Interviewer: What is the target?

Designer: A SnoaL-like polyketide cyclase from Planctomycetaceae, possibly just one domain of it. The site spans strand and loop residues and part of a helix.

Interviewer: The target sequence is: MGNTQTATSFMQMVTAGNIQQAYDEYVSDNFIHHNIYYPGDREALLTAMIENHEQFPSKILDIKRTISENDLVMVHSLIKLDTEHDGVAAVHIFRFENDQIAELWDMTQAIDLDSPNENGLI

The starting design, a 73-residue minibinder, is: SEEEERIARIRRRLGNGPAAEMVYMGVKGRPKNERSAEAKARFLRDLASIDPDDPNLAAKAREFYRRFVRARR

The two are predicted to dock like this:
């Protein structure tokens, strides 16, 4: 399984609520992350994702595109908290070591339906 | 309504992140009884009272959400 498929499988699995399994299978023990709302260690983000799924058990993930370069994979997606939510545009950048996720940067921007841009945010 | 318009403006200013998610949860939730309905109505009024340009918007919205959760217990 290549790094791009690992990245998309990880995202699909965490969205489905199988978060511990996704970490066990795809995420390095030495994993670090850059989400500004949580401590940067592996267990902090794992816990945050589990708690987020408890709050929003029916999130919708729509992966629009991926880009890979060397040990980096970027996943560009639309994420909705539920079917009624307008959503956010998200970029997840994964760095791989030994075929496992070793590092994550994530950035999101909320969808604004009042935007004059007919092409939308994503 | 004016309250709904203020809440929409607040939500646009919050954008995304934990505060925005809490506000979304509070606004979309359907009350199960009169106590929960009163708590939600109070939450919505408190939320709408925040100046959208307040530099502490996120912190205030989070605090009002926490009060809402406690009040409906």
């Amino acid at each position: 399984m290549g790094n791009t498929q690992t990245a998309t499988s990880f995202m699909q699995m965490v969205t489905a609520g199988n978060i511990q399994q996704a970490y066990d299978e795809y995420v390095s023990d030495n994993f670090i992350h850059h989400n500004i709302y949580y401590p940067g260690d592996r267990e902090a983000l794992l816990t945050a994702m589990i708690e987020n799924h408890e709050q929003f058990p029916s999130k919708i993930l729509d992966i629009k595109r991926t880009i890979s370069e060397n040990d980096l994979v970027m996943v560009h997606s639309l994420i909705k908290l539920d079917t009624e939510h307008d959503g956010v545009a998200a970029v997840h950048i994964f760095r791989f070591e030994n075929d496992q996720i070793a590092e994550l940067w994530d950035m999101t921007q909320a969808i604004d339906l009042d935007s004059p841009n007919e092409n939308g945010l994503i | 309504s004016e309250e709904e318009e203020r809440i929409a403006r607040i939500r646009r200013r919050l954008g995304n992140g934990p505060a925005a998610e809490m506000v979304y949860m509070g606004v979309k939730g359907r009350p199960k009884n009169e106590r929960s309905a009163e708590a939600k109505a109070r939450f919505l009024r408190d939320l709408a009272s925040i100046d959208p340009d307040d530099p502490n918007l996120a912190a205030k919205a989070r605090e009002f959400y926490r009060r809402f959760v406690r009040a409906r217990r």

How do they meet?

Designer: The binder's second helix lies against target Y37, N52, Q55, F56, L81, D82 and H85. The preceding loop reaches target T108, and the first helix reaches target D114. All structures and binding outcomes here are inferred by computation, not measured.

Interviewer: Each round substitutes binder residues in the incumbent, the leading design at that point. What about I10V with E21F?

Designer: I10, in the first helix, has no lasting target contact. E21, in the second, hydrogen-bonds to target N52 and rests against F56 and L81. The pair comes out behind in the prediction, with no reliable placement. Phenylalanine cannot make that hydrogen bond, which may matter, but the substitutions are not separated here.

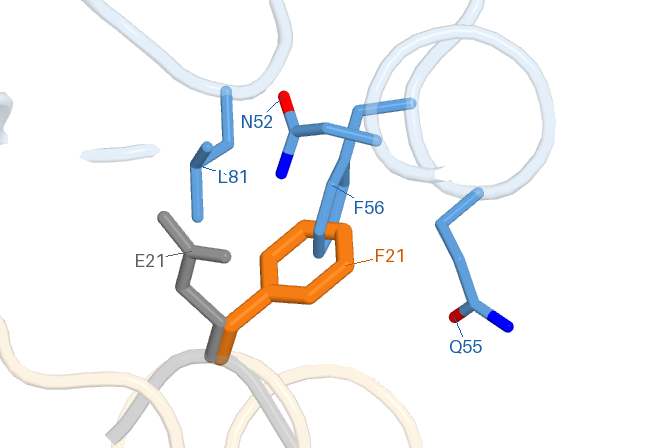
E21F laid onto the earlier pose near target N52, Q55, F56 and L81, with the old side chain gray, the new one orange and target residues blue. Only one of the repeated predictions is pictured each time, with dashes for its possible hydrogen bonds; the description keeps to bonds found in a majority of the models.

Interviewer: What does P18I do?

Designer: P18, early in the second helix, sits against target Y37. Isoleucine comes out behind in the prediction, and its binding position is uncertain. Proline's compact ring may both suit the tyrosine and help start the helix.

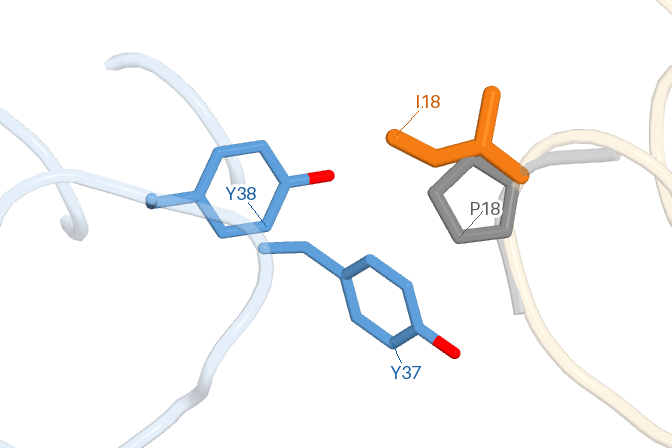
P18I laid onto the earlier pose, near target Y37 and Y38.

Interviewer: And N16I with Y24D?

Designer: Loop residue N16 lies against target T108, hydrogen-bonding to its side chain and backbone. Y24, in the second helix, nestles against target L81, D82 and H85, bonding to D82 and the H85 backbone. The prediction puts this variant far behind, without a dependable pose. Isoleucine lacks a polar group, and aspartate would put negative charge near D82; either could be responsible.

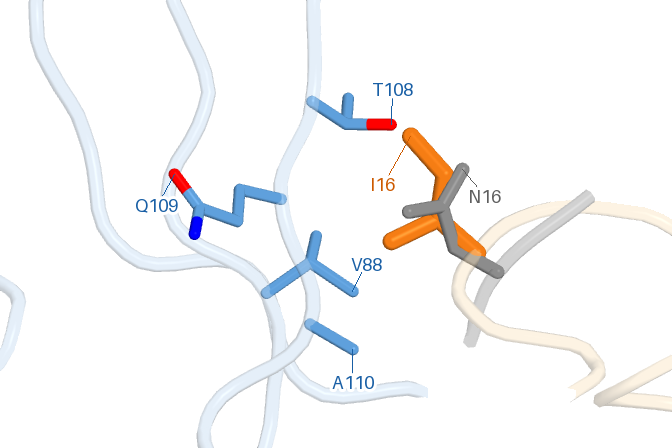
N16I laid onto the earlier pose, near target V88, T108, Q109 and A110.

Interviewer: How does M25Q fare?

Designer: M25, in the second helix, leans on target Q55 and F56. Glutamine comes out behind in the prediction. No trustworthy pose emerges, so contacts cannot tell us why.

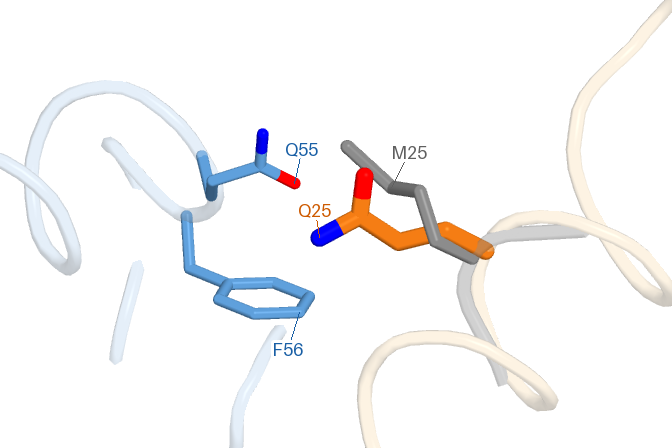
M25Q laid onto the earlier pose, near target Q55 and F56.

Interviewer: Suppose E21I and M25T go in together?

Designer: Both original residues touch target F56, and E21 supplies the bond to N52. In the prediction, the pair falls behind and is not placed with confidence. Shorter side chains that branch near the backbone may reach less well and favor a helix less.

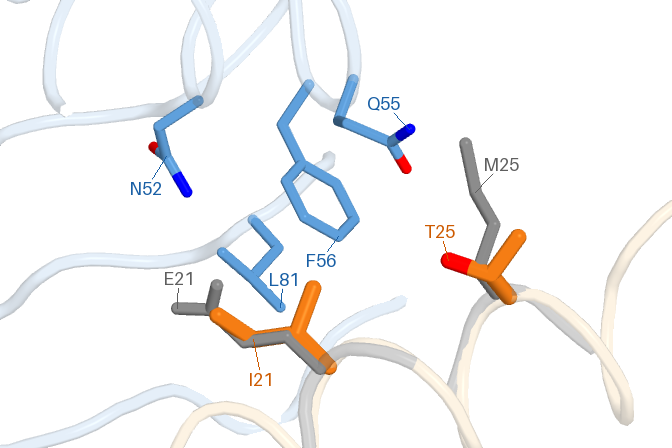
E21I and M25T laid onto the earlier pose, near target N52, Q55, F56 and L81.

Interviewer: What about N16S with K28Y?

Designer: N16 bonds to target T108, while K28, in the second helix, meets target D82 in a salt bridge. This comes out far behind in the prediction, with the pose unresolved. Tyrosine gives up the charge pairing and serine shortens the loop's reach, but I cannot divide the blame.

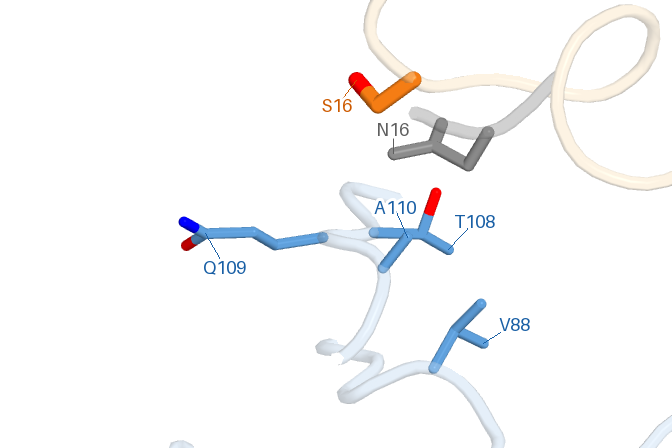
N16S near target V88, T108, Q109 and A110.

Interviewer: And M22E?

Designer: M22, also in the second helix, makes no consistent contact with the target. Glutamate comes out ahead in the prediction, and this variant becomes the incumbent. E22 just grazes target Q55, too little to explain the gain. A charged group may suit this interface edge better than a greasy one.

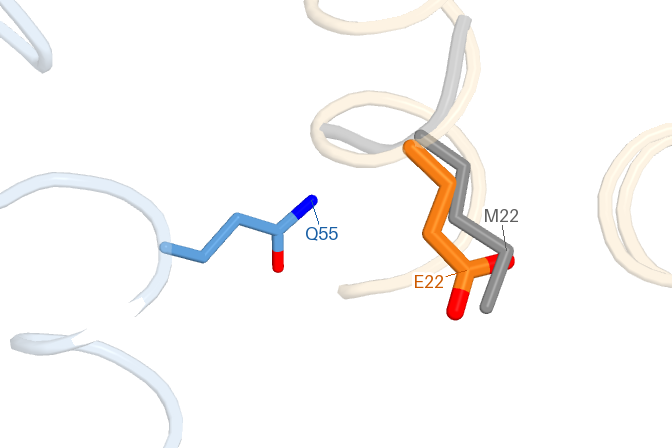
M22E near target Q55.

Interviewer: What happens with Y24A and Y65T?

Designer: Y24 now touches target F56 as well as L81, D82 and H85, with its hydrogen bonds intact. Y65, in the fourth helix, brushes target Q55. The pair lands far behind in the prediction and has no credible placement. Removing Y24's ring and hydroxyl is the likelier cause, though Y65T could contribute.

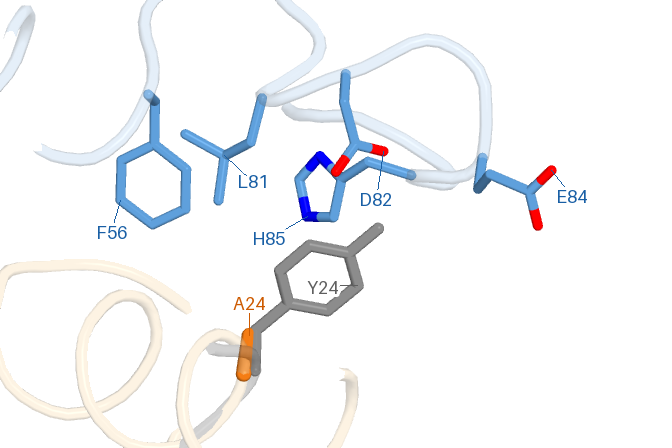
Y24A laid onto the earlier pose, near target F56, L81, D82, E84 and H85.

Interviewer: How about R12K with M25E?

Designer: In the incumbent, first-helix R12 forms salt bridges with target D112 and D114, and M25 rests on target Q55 and F56. Together the substitutions come out ahead in the prediction, and both are kept. K12 preserves the bridges. E25 stays against F56 but leaves Q55, which now hydrogen-bonds to binder Y65. That bond may help, although neither substitution can take the credit alone.

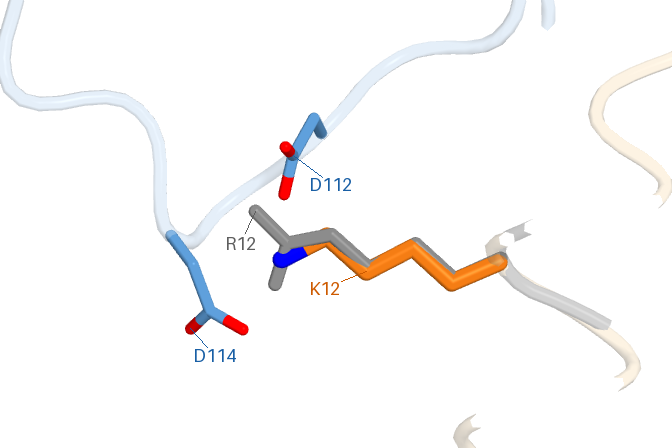
R12K near target D112 and D114.

Interviewer: And N16S with S36G?

Designer: N16 still holds target T108 by side chain and backbone; S36, in the third helix, has no regular target partner. The prediction places this pair ahead, making it the incumbent. S16 keeps only a hydrogen bond to T108, and G36 remains out of contact, so the contacts don't explain the gain. It does suggest K28Y was the earlier liability alongside N16S, though the background has changed.

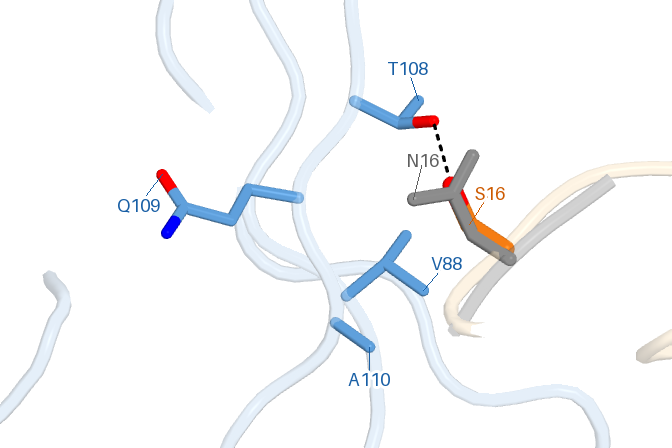
N16S near target V88, T108, Q109 and A110.

Interviewer: What does E22M do?

Designer: E22 only skims target Q55. Restoring methionine comes out behind in the prediction, and even that light contact disappears. The preference for glutamate thus holds in both directions, perhaps because the spot is exposed to water.

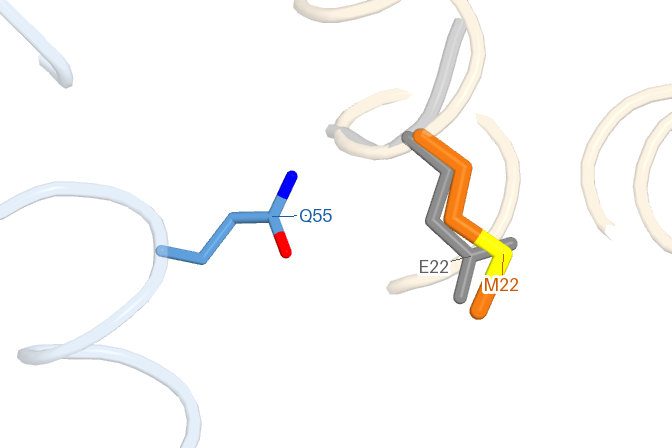
E22M near target Q55.

Interviewer: What about S16H with P18F?

Designer: S16 bonds to target T108, and P18 lies against target Y37. Far behind is where the prediction leaves this pair, with no convincing pose. Both replacements are bulkier and may crowd the approach to the target, but their effects are entangled.

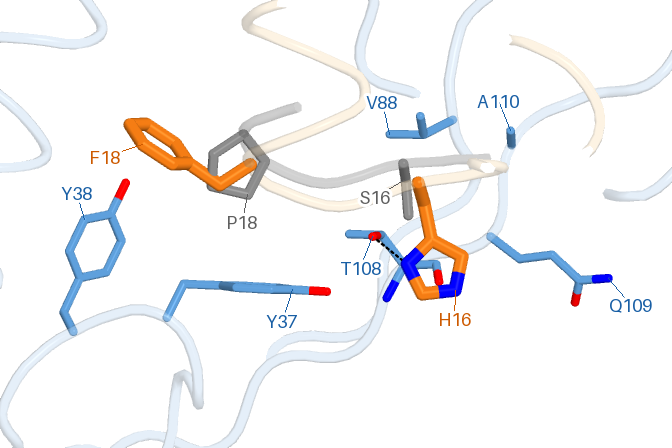
S16H and P18F near target Y37, Y38, V88, T108, Q109 and A110.

Interviewer: And E22Y?

Designer: Again, the glutamate has only its faint contact with target Q55. Tyrosine comes out far behind in the prediction. Y22 settles against target Y37 and the binder shifts position, so the new aromatic contact may come at the expense of the overall fit.

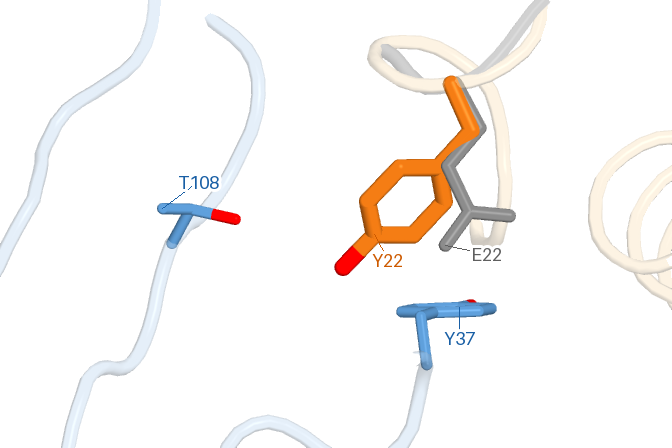
E22Y near target Y37 and T108, with the old binder laid onto the new pose.

Interviewer: How does Y65K compare?

Designer: Y65 hydrogen-bonds to target Q55. With lysine, the design falls behind in the prediction. K65 merely brushes Q55; a flexible chain probably holds its polar tip in place less well than a rigid ring does.

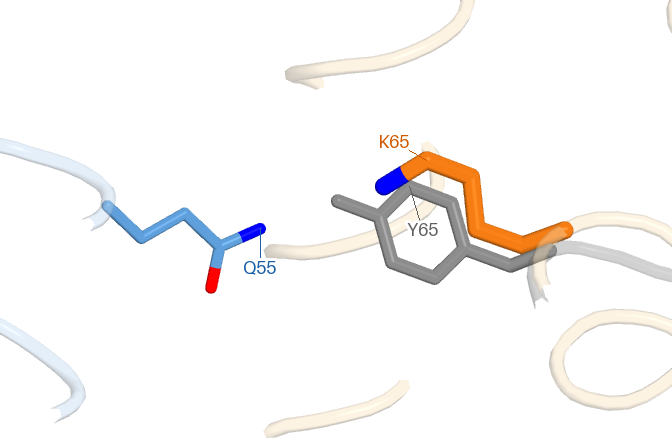
Y65K near target Q55.

Interviewer: What about Y24H?

Designer: Y24 sits against target L81, D82 and H85, bonding to D82 and the H85 backbone. Histidine comes out far behind in the prediction. It touches the same residues and keeps the D82 bond, but loses the backbone bond. Tyrosine's longer reach appears important, consistent with the results for the pairs containing aspartate or alanine here.

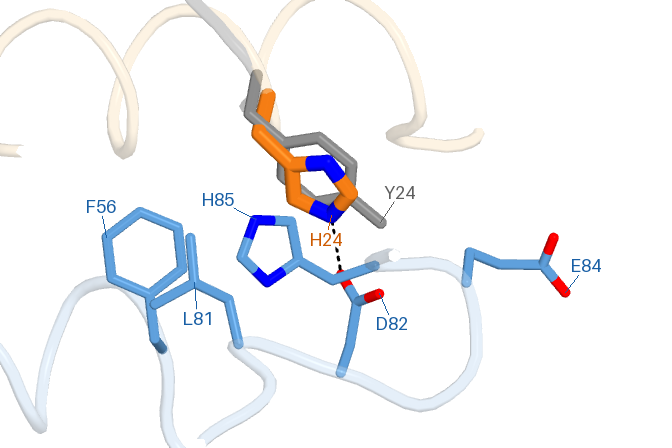
Y24H near target F56, L81, D82, E84 and H85.

Interviewer: And G17V with E22Q?

Designer: Loop residue G17 lightly touches target Y37, as E22 does target Q55. The prediction puts the pair far behind and cannot place it reliably. Valine may strain a turn that suits glycine, while glutamine removes a charge; either might account for it.

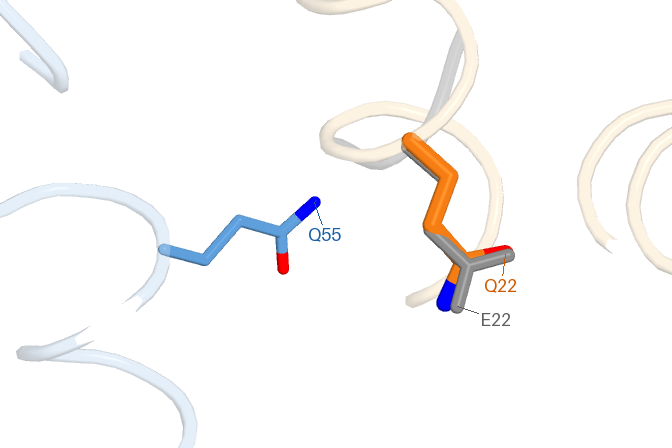
E22Q laid onto the earlier pose, near target Q55.

Interviewer: What happens with E21Q and E25F?

Designer: E21 bonds to target N52 and lies against F56 and L81; E25 also touches F56. This variant comes out far behind in the prediction. Yet Q21 retains those contacts, and F25 touches both Q55 and F56, so contacts don't explain the loss. Removing the negative charges or adding bulk may be unfavorable.

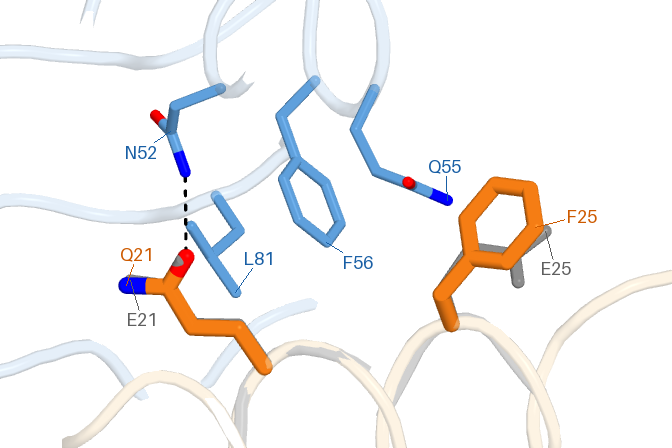
E21Q and E25F near target N52, Q55, F56 and L81.

Interviewer: How about I10V with Y65F?

Designer: I10 has no stable target contact, whereas Y65 bonds to target Q55. In the prediction, the pair comes out behind. V10 stays out of contact, F65 only grazes Q55, and binder K12 loses its bridge to target D114. The missing hydroxyl fits the lysine result at 65, but I10V may contribute too.

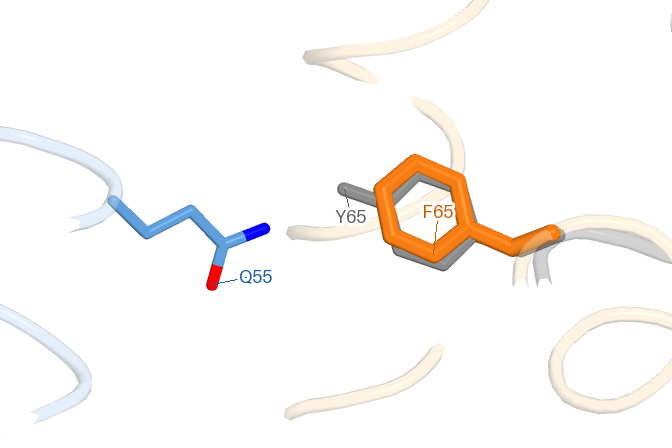
Y65F near target Q55.

Interviewer: And E21F by itself?

Designer: E21 still bonds to target N52 beside F56 and L81. Phenylalanine comes out far behind in the prediction, with no dependable pose. Here the substitution is isolated: despite the hydrophobic neighbors, this position seems to need a slender chain with a polar end.

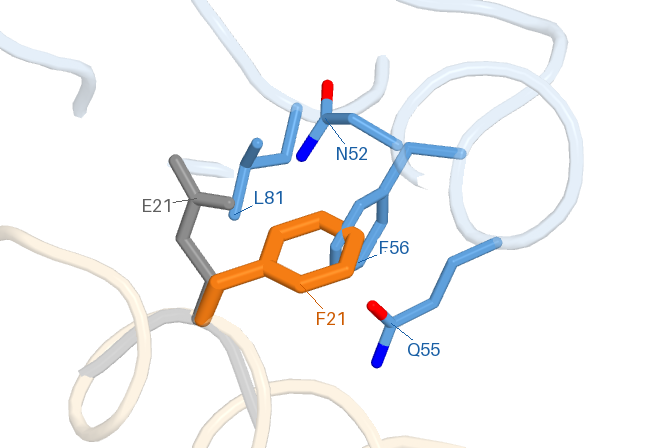
E21F laid onto the earlier pose, near target N52, Q55, F56 and L81.

Interviewer: Which design leads overall?

Designer: The one carrying R12K, N16S, M22E, M25E and S36G. It comes out far ahead of the start in the prediction, with a confidently modelled interface. Its sequence is: SEEEERIARIRKRLGSGPAAEEVYEGVKGRPKNERGAEAKARFLRDLASIDPDDPNLAAKAREFYRRFVRARR

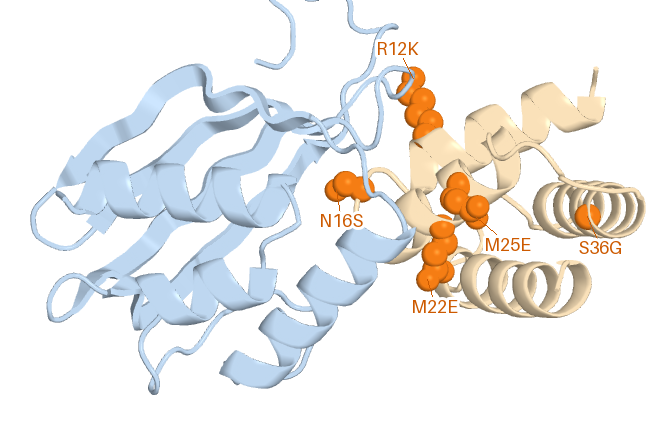
The whole final complex, with the target pale blue, the binder pale orange and side chains that differ from the start as orange spheres.

Interviewer: So what does this target want from a binder?

Designer: The predictions favor a second helix that combines close fit with hydrogen bonds: tyrosine at 24 against target L81, D82 and H85, glutamate at 21 reaching N52 beside F56 and L81, and proline at 18 against Y37. Glutamate is preferred at 22, near target Q55, and is accommodated at 25 against F56, though it was introduced there only alongside R12K.

Around that core, the leading design uses positive charges to meet the target's acidic loops: K12 with D112 and D114, and K28, which now pairs with E84 instead of D82. A small polar residue at 16 bonds to target T108, and tyrosine at 65 bonds to Q55.

The predictions argue against aromatic replacements at 21 or 22, shortening Y24, and losing P18 or the Y65 hydroxyl. Bulk at 16 or 17 also looks risky, though that evidence comes only from paired substitutions.